Mutating a nanobody against response regulator PleD

The target is the response regulator PleD from Chloroflexota: MTPISDWRVLVIEDEADSMEVVKELFEHHQVSCWAVGTAEEALAMIAEVQPNLFVVDLALPGMDGWGFLKTIKDDPNTAHIPAVAVTAYHSANVARQAIDAGFRAYFPKPLDTMSFVRELSRMLG

The starting nanobody, numbered sequentially like the target, is: QVQLQESGGGLVQPGGSLRLSCTASESILRNSDMGWYRQISGKERELVARIGPDDGGIDYSDSVKGRFTITRDNTKNTVYLQMNSLKRGDTAVYYCNAIHFGPTVVMQIWGQGTQVTVSS

Co-folded model of the target and the binder:
Amino acid sequence: MTPISDWRVLVIEDEADSMEVVKELFEHHQVSCWAVGTAEEALAMIAEVQPNLFVVDLALPGMDGWGFLKTIKDDPNTAHIPAVAVTAYHSANVARQAIDAGFRAYFPKPLDTMSFVRELSRMLG
Amino acid sequence: QVQLQESGGGLVQPGGSLRLSCTASESILRNSDMGWYRQISGKERELVARIGPDDGGIDYSDSVKGRFTITRDNTKNTVYLQMNSLKRGDTAVYYCNAIHFGPTVVMQIWGQGTQVTVSS
């Protein structure tokens, strides 16, 4: 079990309001969180941040959330780090695809403020 | 926390049959894709069969089509895999899997696995 104080979450989200929601949720629970707007920025930060969880919007400019997942899973140094998908454009088929691609969990937007961190805690516990 | 428990694995001769069972600790089958994966020694885990909610959307890997049948009993929270005409290449650890469509999160649940060995 990873206690919340040990979480190091790297968030990839290009939409400013969505990014603020996620940052505020983590801040409220005193979770260490770094947020960036592109997958390329996230990849460049991994060595410094040493994340143990990725929160990834599937719809990103440039490299999308699917490409980000493939990149981290193909690298032995990051393949073990869990990633969860977040998206506003959800369907059962997208959720199945996200799980089949290797995301540990899938959260449709808007994120449920009562449950998001709790569900992450269950997943990492 | 939902748990999946497999049973029914064992040793069987080529051409024989086994029936695997997977029971969920909570009533999740109506909101889940239920399935079986297997891990042949030295290989990655692979899909064997999956069945969607309400028995819709049944999918089999090409290697088991016509020989294996997935079914479910929602009242018993149990999914089954009937394995007929077993071959030595079916030897593997078989894992029950659920993709559970919860109200706020969609996630996978894995069982612990049950060994199937096809050998004379």
């Amino acid at each position: 079990m990873t206690p919340i104080s040990d979480w190091r979450v790297l968030v990839i989200e290009d939409e400013a309001d969505s990014m603020e929601v996620v940052k505020e949720l983590f801040e409220h629970h005193q979770v260490s969180c770094w947020a960036v707007g592109t997958a390329e920025e996230a990849l460049a930060m991994i060595a410094e941040v040493q994340p143990n969880l990725f929160v990834v919007d599937l719809a990103l400019p440039g490299m999308d959330g699917w490409g980000f997942l493939k990149t981290i899973k193909d690298d032995p140094n990051t393949a073990h780090i869990p990633a969860v998908a977040v998206t506003a454009y959800h369907s059962a088929n997208v959720a199945r695809q996200a799980i089949d691609a290797g995301f540990r969990a899938y959260f449709p937007k808007p994120l449920d403020t009562m449950s998001f961190v709790r569900e992450l805690s269950r997943m990492l516990g | 926390q939902v748990q999946l428990q497999e049973s029914g694995g064992g040793l069987v001769q080529p051409g024989g049959s086994l029936r695997l069972s997977c029971t969920a600790s909570e009533s999740i089958l109506r909101n889940s894709d239920m399935g079986w994966y297997r891990q042949i020694s030295g290989k990655e885990r692979e899909l064997v069969a999956r069945i969607g909610p309400d028995d819709g959307g049944i999918d089999y890997s090409d290697s088991v089509k016509g020989r294996f049948t997935i079914t479910r009993d929602n009242t018993k929270n149990t999914v089954y895999l009937q394995m007929n005409s077993l071959k030595r290449g079916d030897t593997a650890v078989y894992y029950c899997n659920a993709i559970h469509f919860g109200p706020t999160v969609v996630m996978q649940i894995w069982g612990q696995g049950t060994q199937v060995t096809v050998s004379s």

All structures and binding changes here are computed rather than measured, reflecting how a prediction model judges each variant's interface.

The first trial is V105T + Q108N, and what it produces is far weaker predicted binding. In the starting design, our first template, both positions lie in the CDR3 loop: V105 rests against target F107 and E119, and Q108 against target I99. The model cannot place the mutant reliably, so there are no new contacts to read. A polar hydroxyl may suit the aromatic ring poorly, and asparagine may lack glutamine's reach.

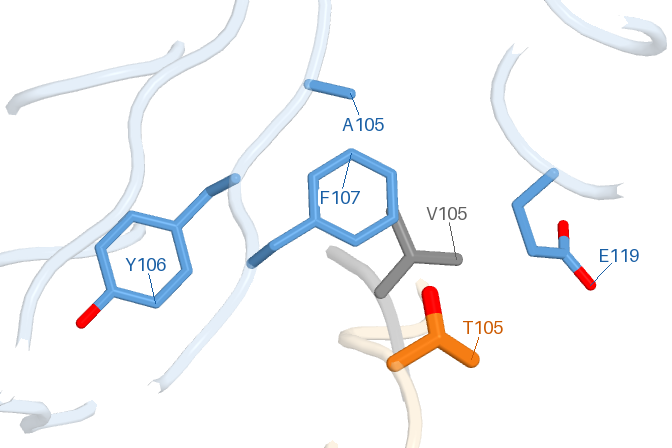
V105T with target A105, Y106, F107 and E119, showing the old side chain in gray, the new one in orange and the target's residues in blue. Each close-up shows one of several predicted models, with close polar atoms joined by dashes; some don't hold up in repeat predictions, and the text doesn't count them.

After D33E + T104W, modelled binding moves sharply downward from the template. D33, in CDR1, forms a salt bridge with target R96, while T104, in CDR3, touches target D112 and hydrogen-bonds to target S115. The mutant has no dependable pose. Tryptophan replaces a small hydrogen-bonding group with a bulky ring, and glutamate may hold its charge too far out.

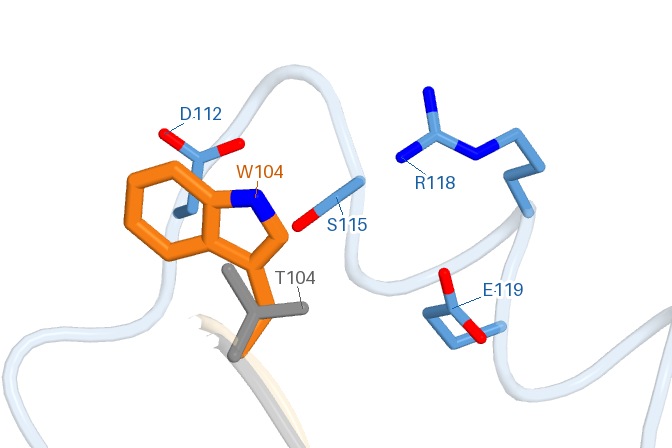
T104W with target D112, S115, R118 and E119.

Here's the deal with R50Q + F101L: it is predicted to bind much worse. R50, in CDR2, makes a salt bridge with target D100, whereas the neutral glutamine finds no lasting partner. F101, in CDR3, lies against target A92 and R96, which the smaller leucine only grazes. The hydrogen bond from binder T104 also disappears.

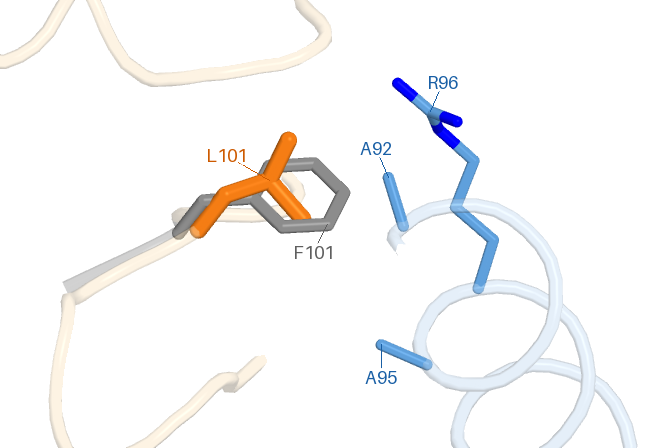
F101L with target A92, A95 and R96.

With I99L + V105K in place, the binder is expected to underperform the template badly. Binder I99, in CDR3, normally meets the target's own I99, and leucine changes the shape of that hydrophobic surface. Lysine brings a long, charged chain to the spot beside target F107. Either could be disruptive, but the predicted complex is too uncertain to tell.

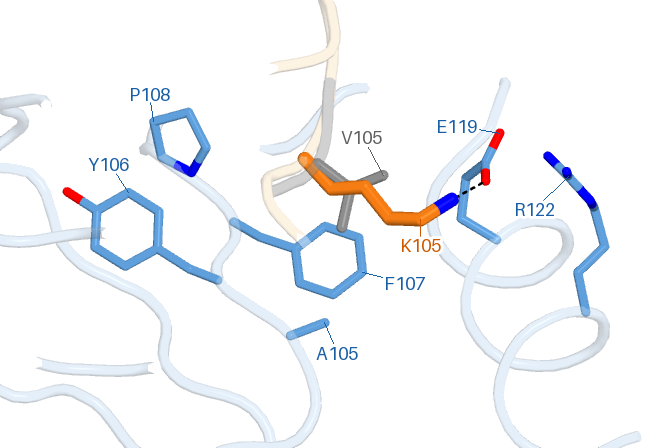
V105K with target residues including F107, E119 and R122.

The computed affinity of D33E + F101N trails the template's by a wide margin. Both original residues touch target R96, and F101 also covers target A92. No trustworthy pose emerges, though lengthening the acid while trading an aromatic ring for a small amide plausibly spoils the fit around that arginine.

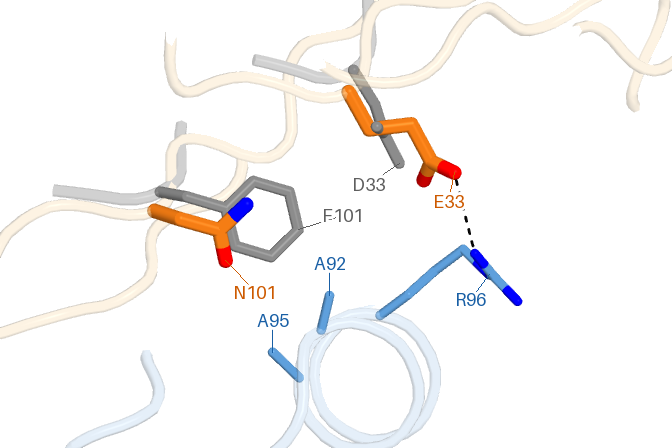
F101N and D33E with target A92, A95 and R96.

Under M107L + Q108D, predicted affinity drops steeply. M107, in CDR3, only brushes target I99, R104 and A105, while Q108 sits snugly against that isoleucine. The model again fails to settle on a complex. A short, charged aspartate seems a poor neighbor for a hydrophobic side chain, although the leucine may contribute too.

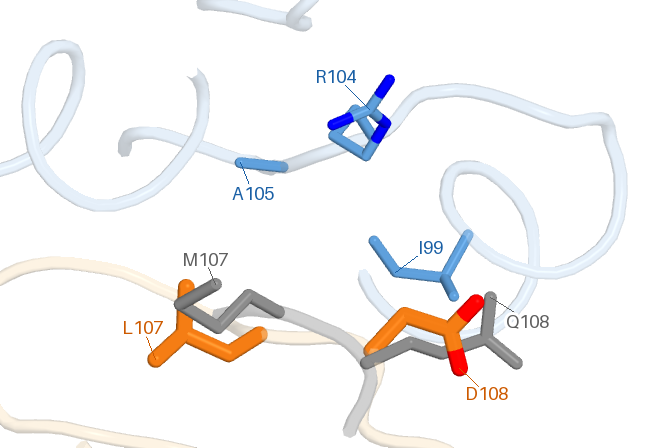
Q108D and M107L with target I99, R104 and A105.

What G52R + M107R produces is tighter predicted binding. G52, in CDR2, has no stable contact, but the new arginine lies against target R96. Despite their like charges, arginines can stack their flat ends together, and the acidic binder D33 may ease the repulsion. R107 skims the same residues as the methionine it replaces. The contacts point toward position 52 without proving it, and both mutations enter the template.

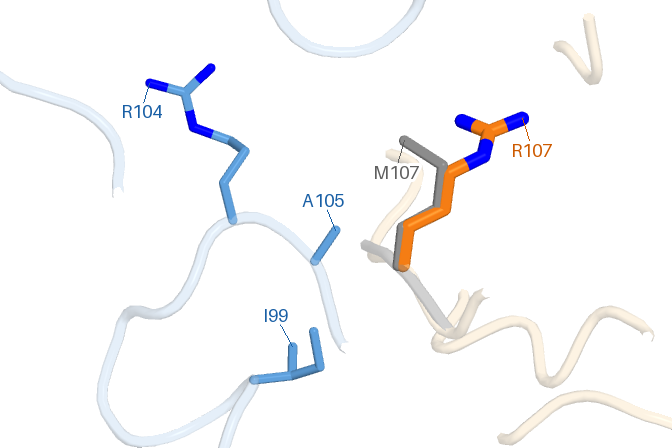
M107R with target I99, R104 and A105.

Per the model, binding after I99V + R107T moves neither up nor down to speak of. Valine preserves the contact with target I99, and threonine lightly touches target R104 and A105. Binder T104 loses its hydrogen bond, suggesting that neither this bond nor arginine at 107 is essential. The template stays as it is.

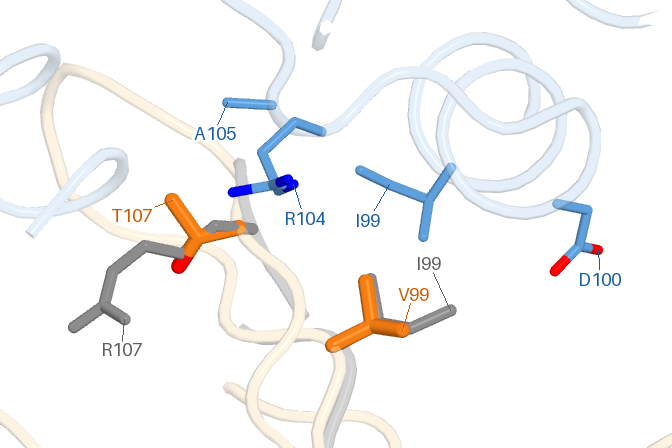
R107T and I99V with target I99, D100, R104 and A105.

As for D33A + R107K, it is predicted to bind far worse. Lysine gains a salt bridge with target E119, though it also approaches the positive target R122. Alanine gives up the salt bridge with target R96, and binder F101 shifts from that arginine to target A95. Losing the acid amid so many arginines is the likelier problem.

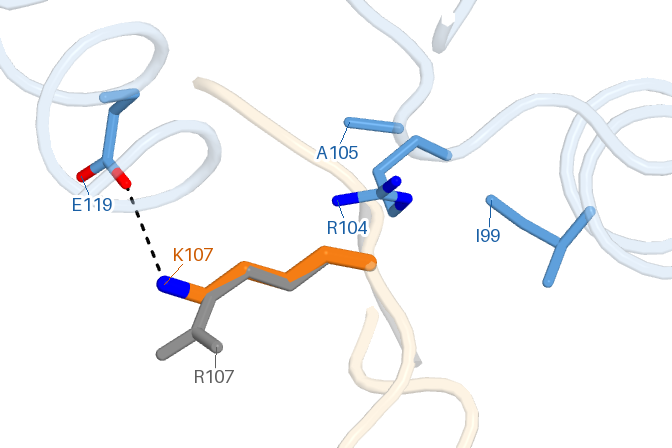
R107K with target I99, R104, A105 and E119.

With R50N + V105A in place, the binder underperforms the template in the model. Asparagine loses the salt bridge with target D100, and alanine still touches target F107 but no longer E119. Binder T104 picks up a hydrogen bond to that glutamate, apparently too little to compensate.

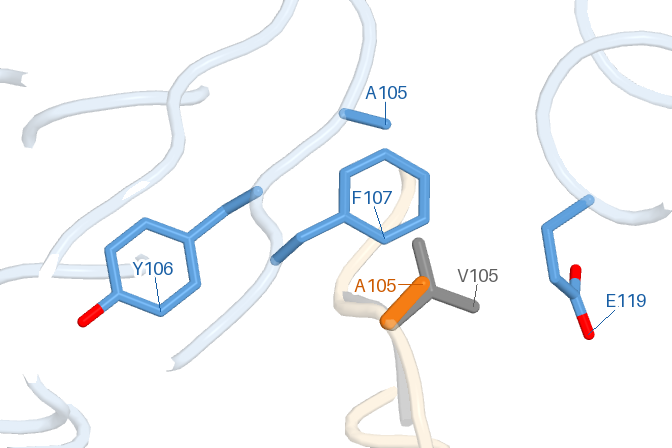
V105A with target A105, Y106, F107 and E119.

The predicted affinity of P53V + G57R exceeds the template's. Direct contacts at these CDR2 positions do not explain it: residue 53 only grazes target R96, before and after, and residue 57 has no consistent partner. Their surroundings do change. Target R96 gains a salt bridge with binder D54 and close contact with binder R50, while its packing against binder D33 and F101 falls away. Replacing a rigid proline and a flexible glycine may let the loop settle differently. Both mutations are carried forward.

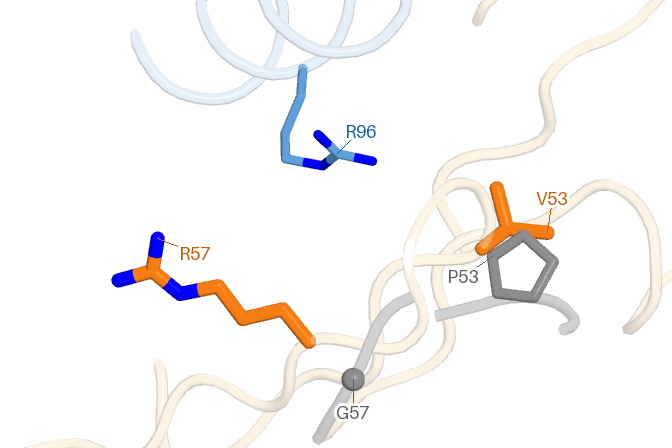
P53V and G57R with target R96.

Under R52W + V105Y, computed affinity falls a long way. Tryptophan still lies against target R96, and tyrosine keeps the contacts with target F107 and E119, even adding a hydrogen bond to the latter. Elsewhere, binder F101 replaces R50 against target R96, and binder T104 loses its bond to target S115. The larger rings may nudge the interface out of position, but the contacts hardly account for so large a drop.

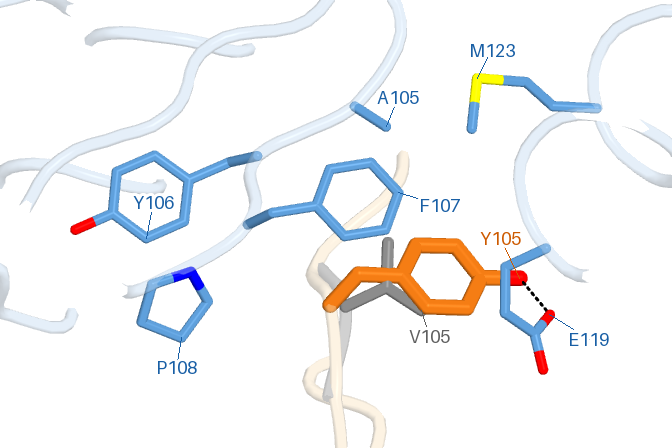
V105Y with target residues including F107, E119 and M123.

R50F + R52A produces much weaker modelled binding. Phenylalanine and alanine make only glancing contact with target R96, and the salt bridge with target D100 is gone. Binder F101 returns to target R96 and binder R57 draws near it. Removing like charges might look helpful, but these arginines seem to offer more in packing and pairing than they cost in repulsion.

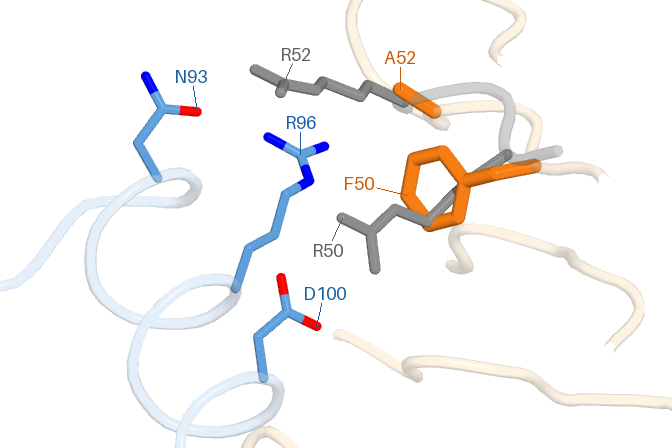
R50F and R52A with target N93, R96 and D100.

After F101L + R107F, predicted binding stays roughly level. Leucine lets go of target A92 and only brushes A95 and R96, while position 107 swaps a like-charge encounter with target R122 for hydrophobic contact with target M123. Binder R52 gains a hydrogen bond to target N93, and binder V106 reaches target I99, but binder R50 leaves target R96 and the T104 hydrogen bond breaks. Gains and losses may cancel, and the template is kept.

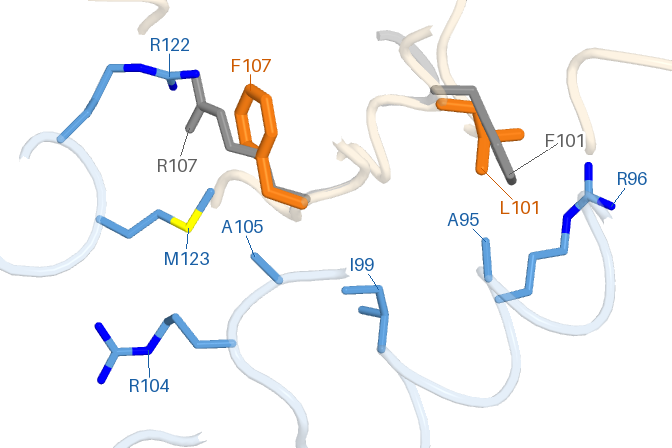
R107F and F101L with target residues including A95, R96, R122 and M123.

And here's the deal with R52S + I99G: it is expected to bind far worse. Serine scarcely reaches target R96, and glycine has no side chain to offer target I99. Binder D33 and F101 close back in on target R96 as binder R50 withdraws. Shrinking both residues probably removes too much contact surface.

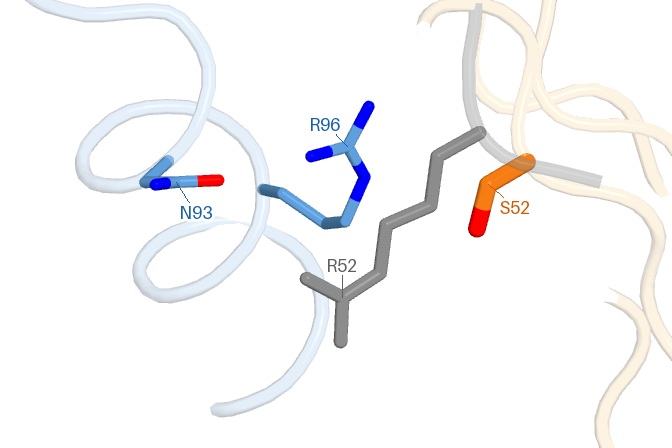
R52S with target N93 and R96.

The best design overall is G52R + P53V + G57R + M107R, with a confidently modelled interface and far better predicted binding than the start: QVQLQESGGGLVQPGGSLRLSCTASESILRNSDMGWYRQISGKERELVARIRVDDGRIDYSDSVKGRFTITRDNTKNTVYLQMNSLKRGDTAVYYCNAIHFGPTVVRQIWGQGTQVTVSS

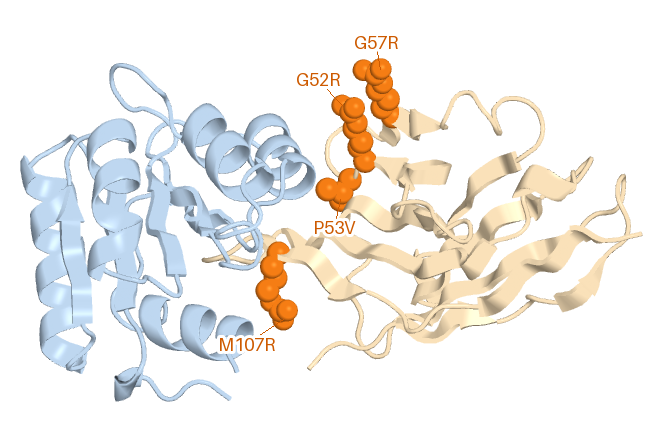
The whole final complex, with the target in pale blue, the binder in pale orange and the side chains that differ from the start as orange spheres.

So what does this target want? Every trial changes a pair of residues, so lessons about single positions are inferences. Around target R96 and D100, the predictions favor a mix of charges on the binder: aspartates at 33 and 54 to pair with the arginine, R52 to lie against it, and R50 to pair with the target's aspartate. Binder V53 and R57 together appear to support this arrangement indirectly.

Along CDR3, they favor compact hydrophobic side chains: isoleucine or valine at 99 against target I99, and valine at 105 against target F107. Binder V106, never mutated, touches target A95 and makes a backbone hydrogen bond with target Y106. Binder F101, T104 and Q108 complete the surface, although leucine at 101 is tolerated alongside phenylalanine at 107, a position that seems fairly forgiving.

The predictions argue against lengthening or removing the binder's acid at 33, replacing its arginines at 50 and 52, or stripping the side chain from 99. They also disfavor variants with a small polar residue at 101, a bulky ring at 104, a shorter side chain at 108, or a smaller, polar, charged or aromatic substitute for the valine at 105.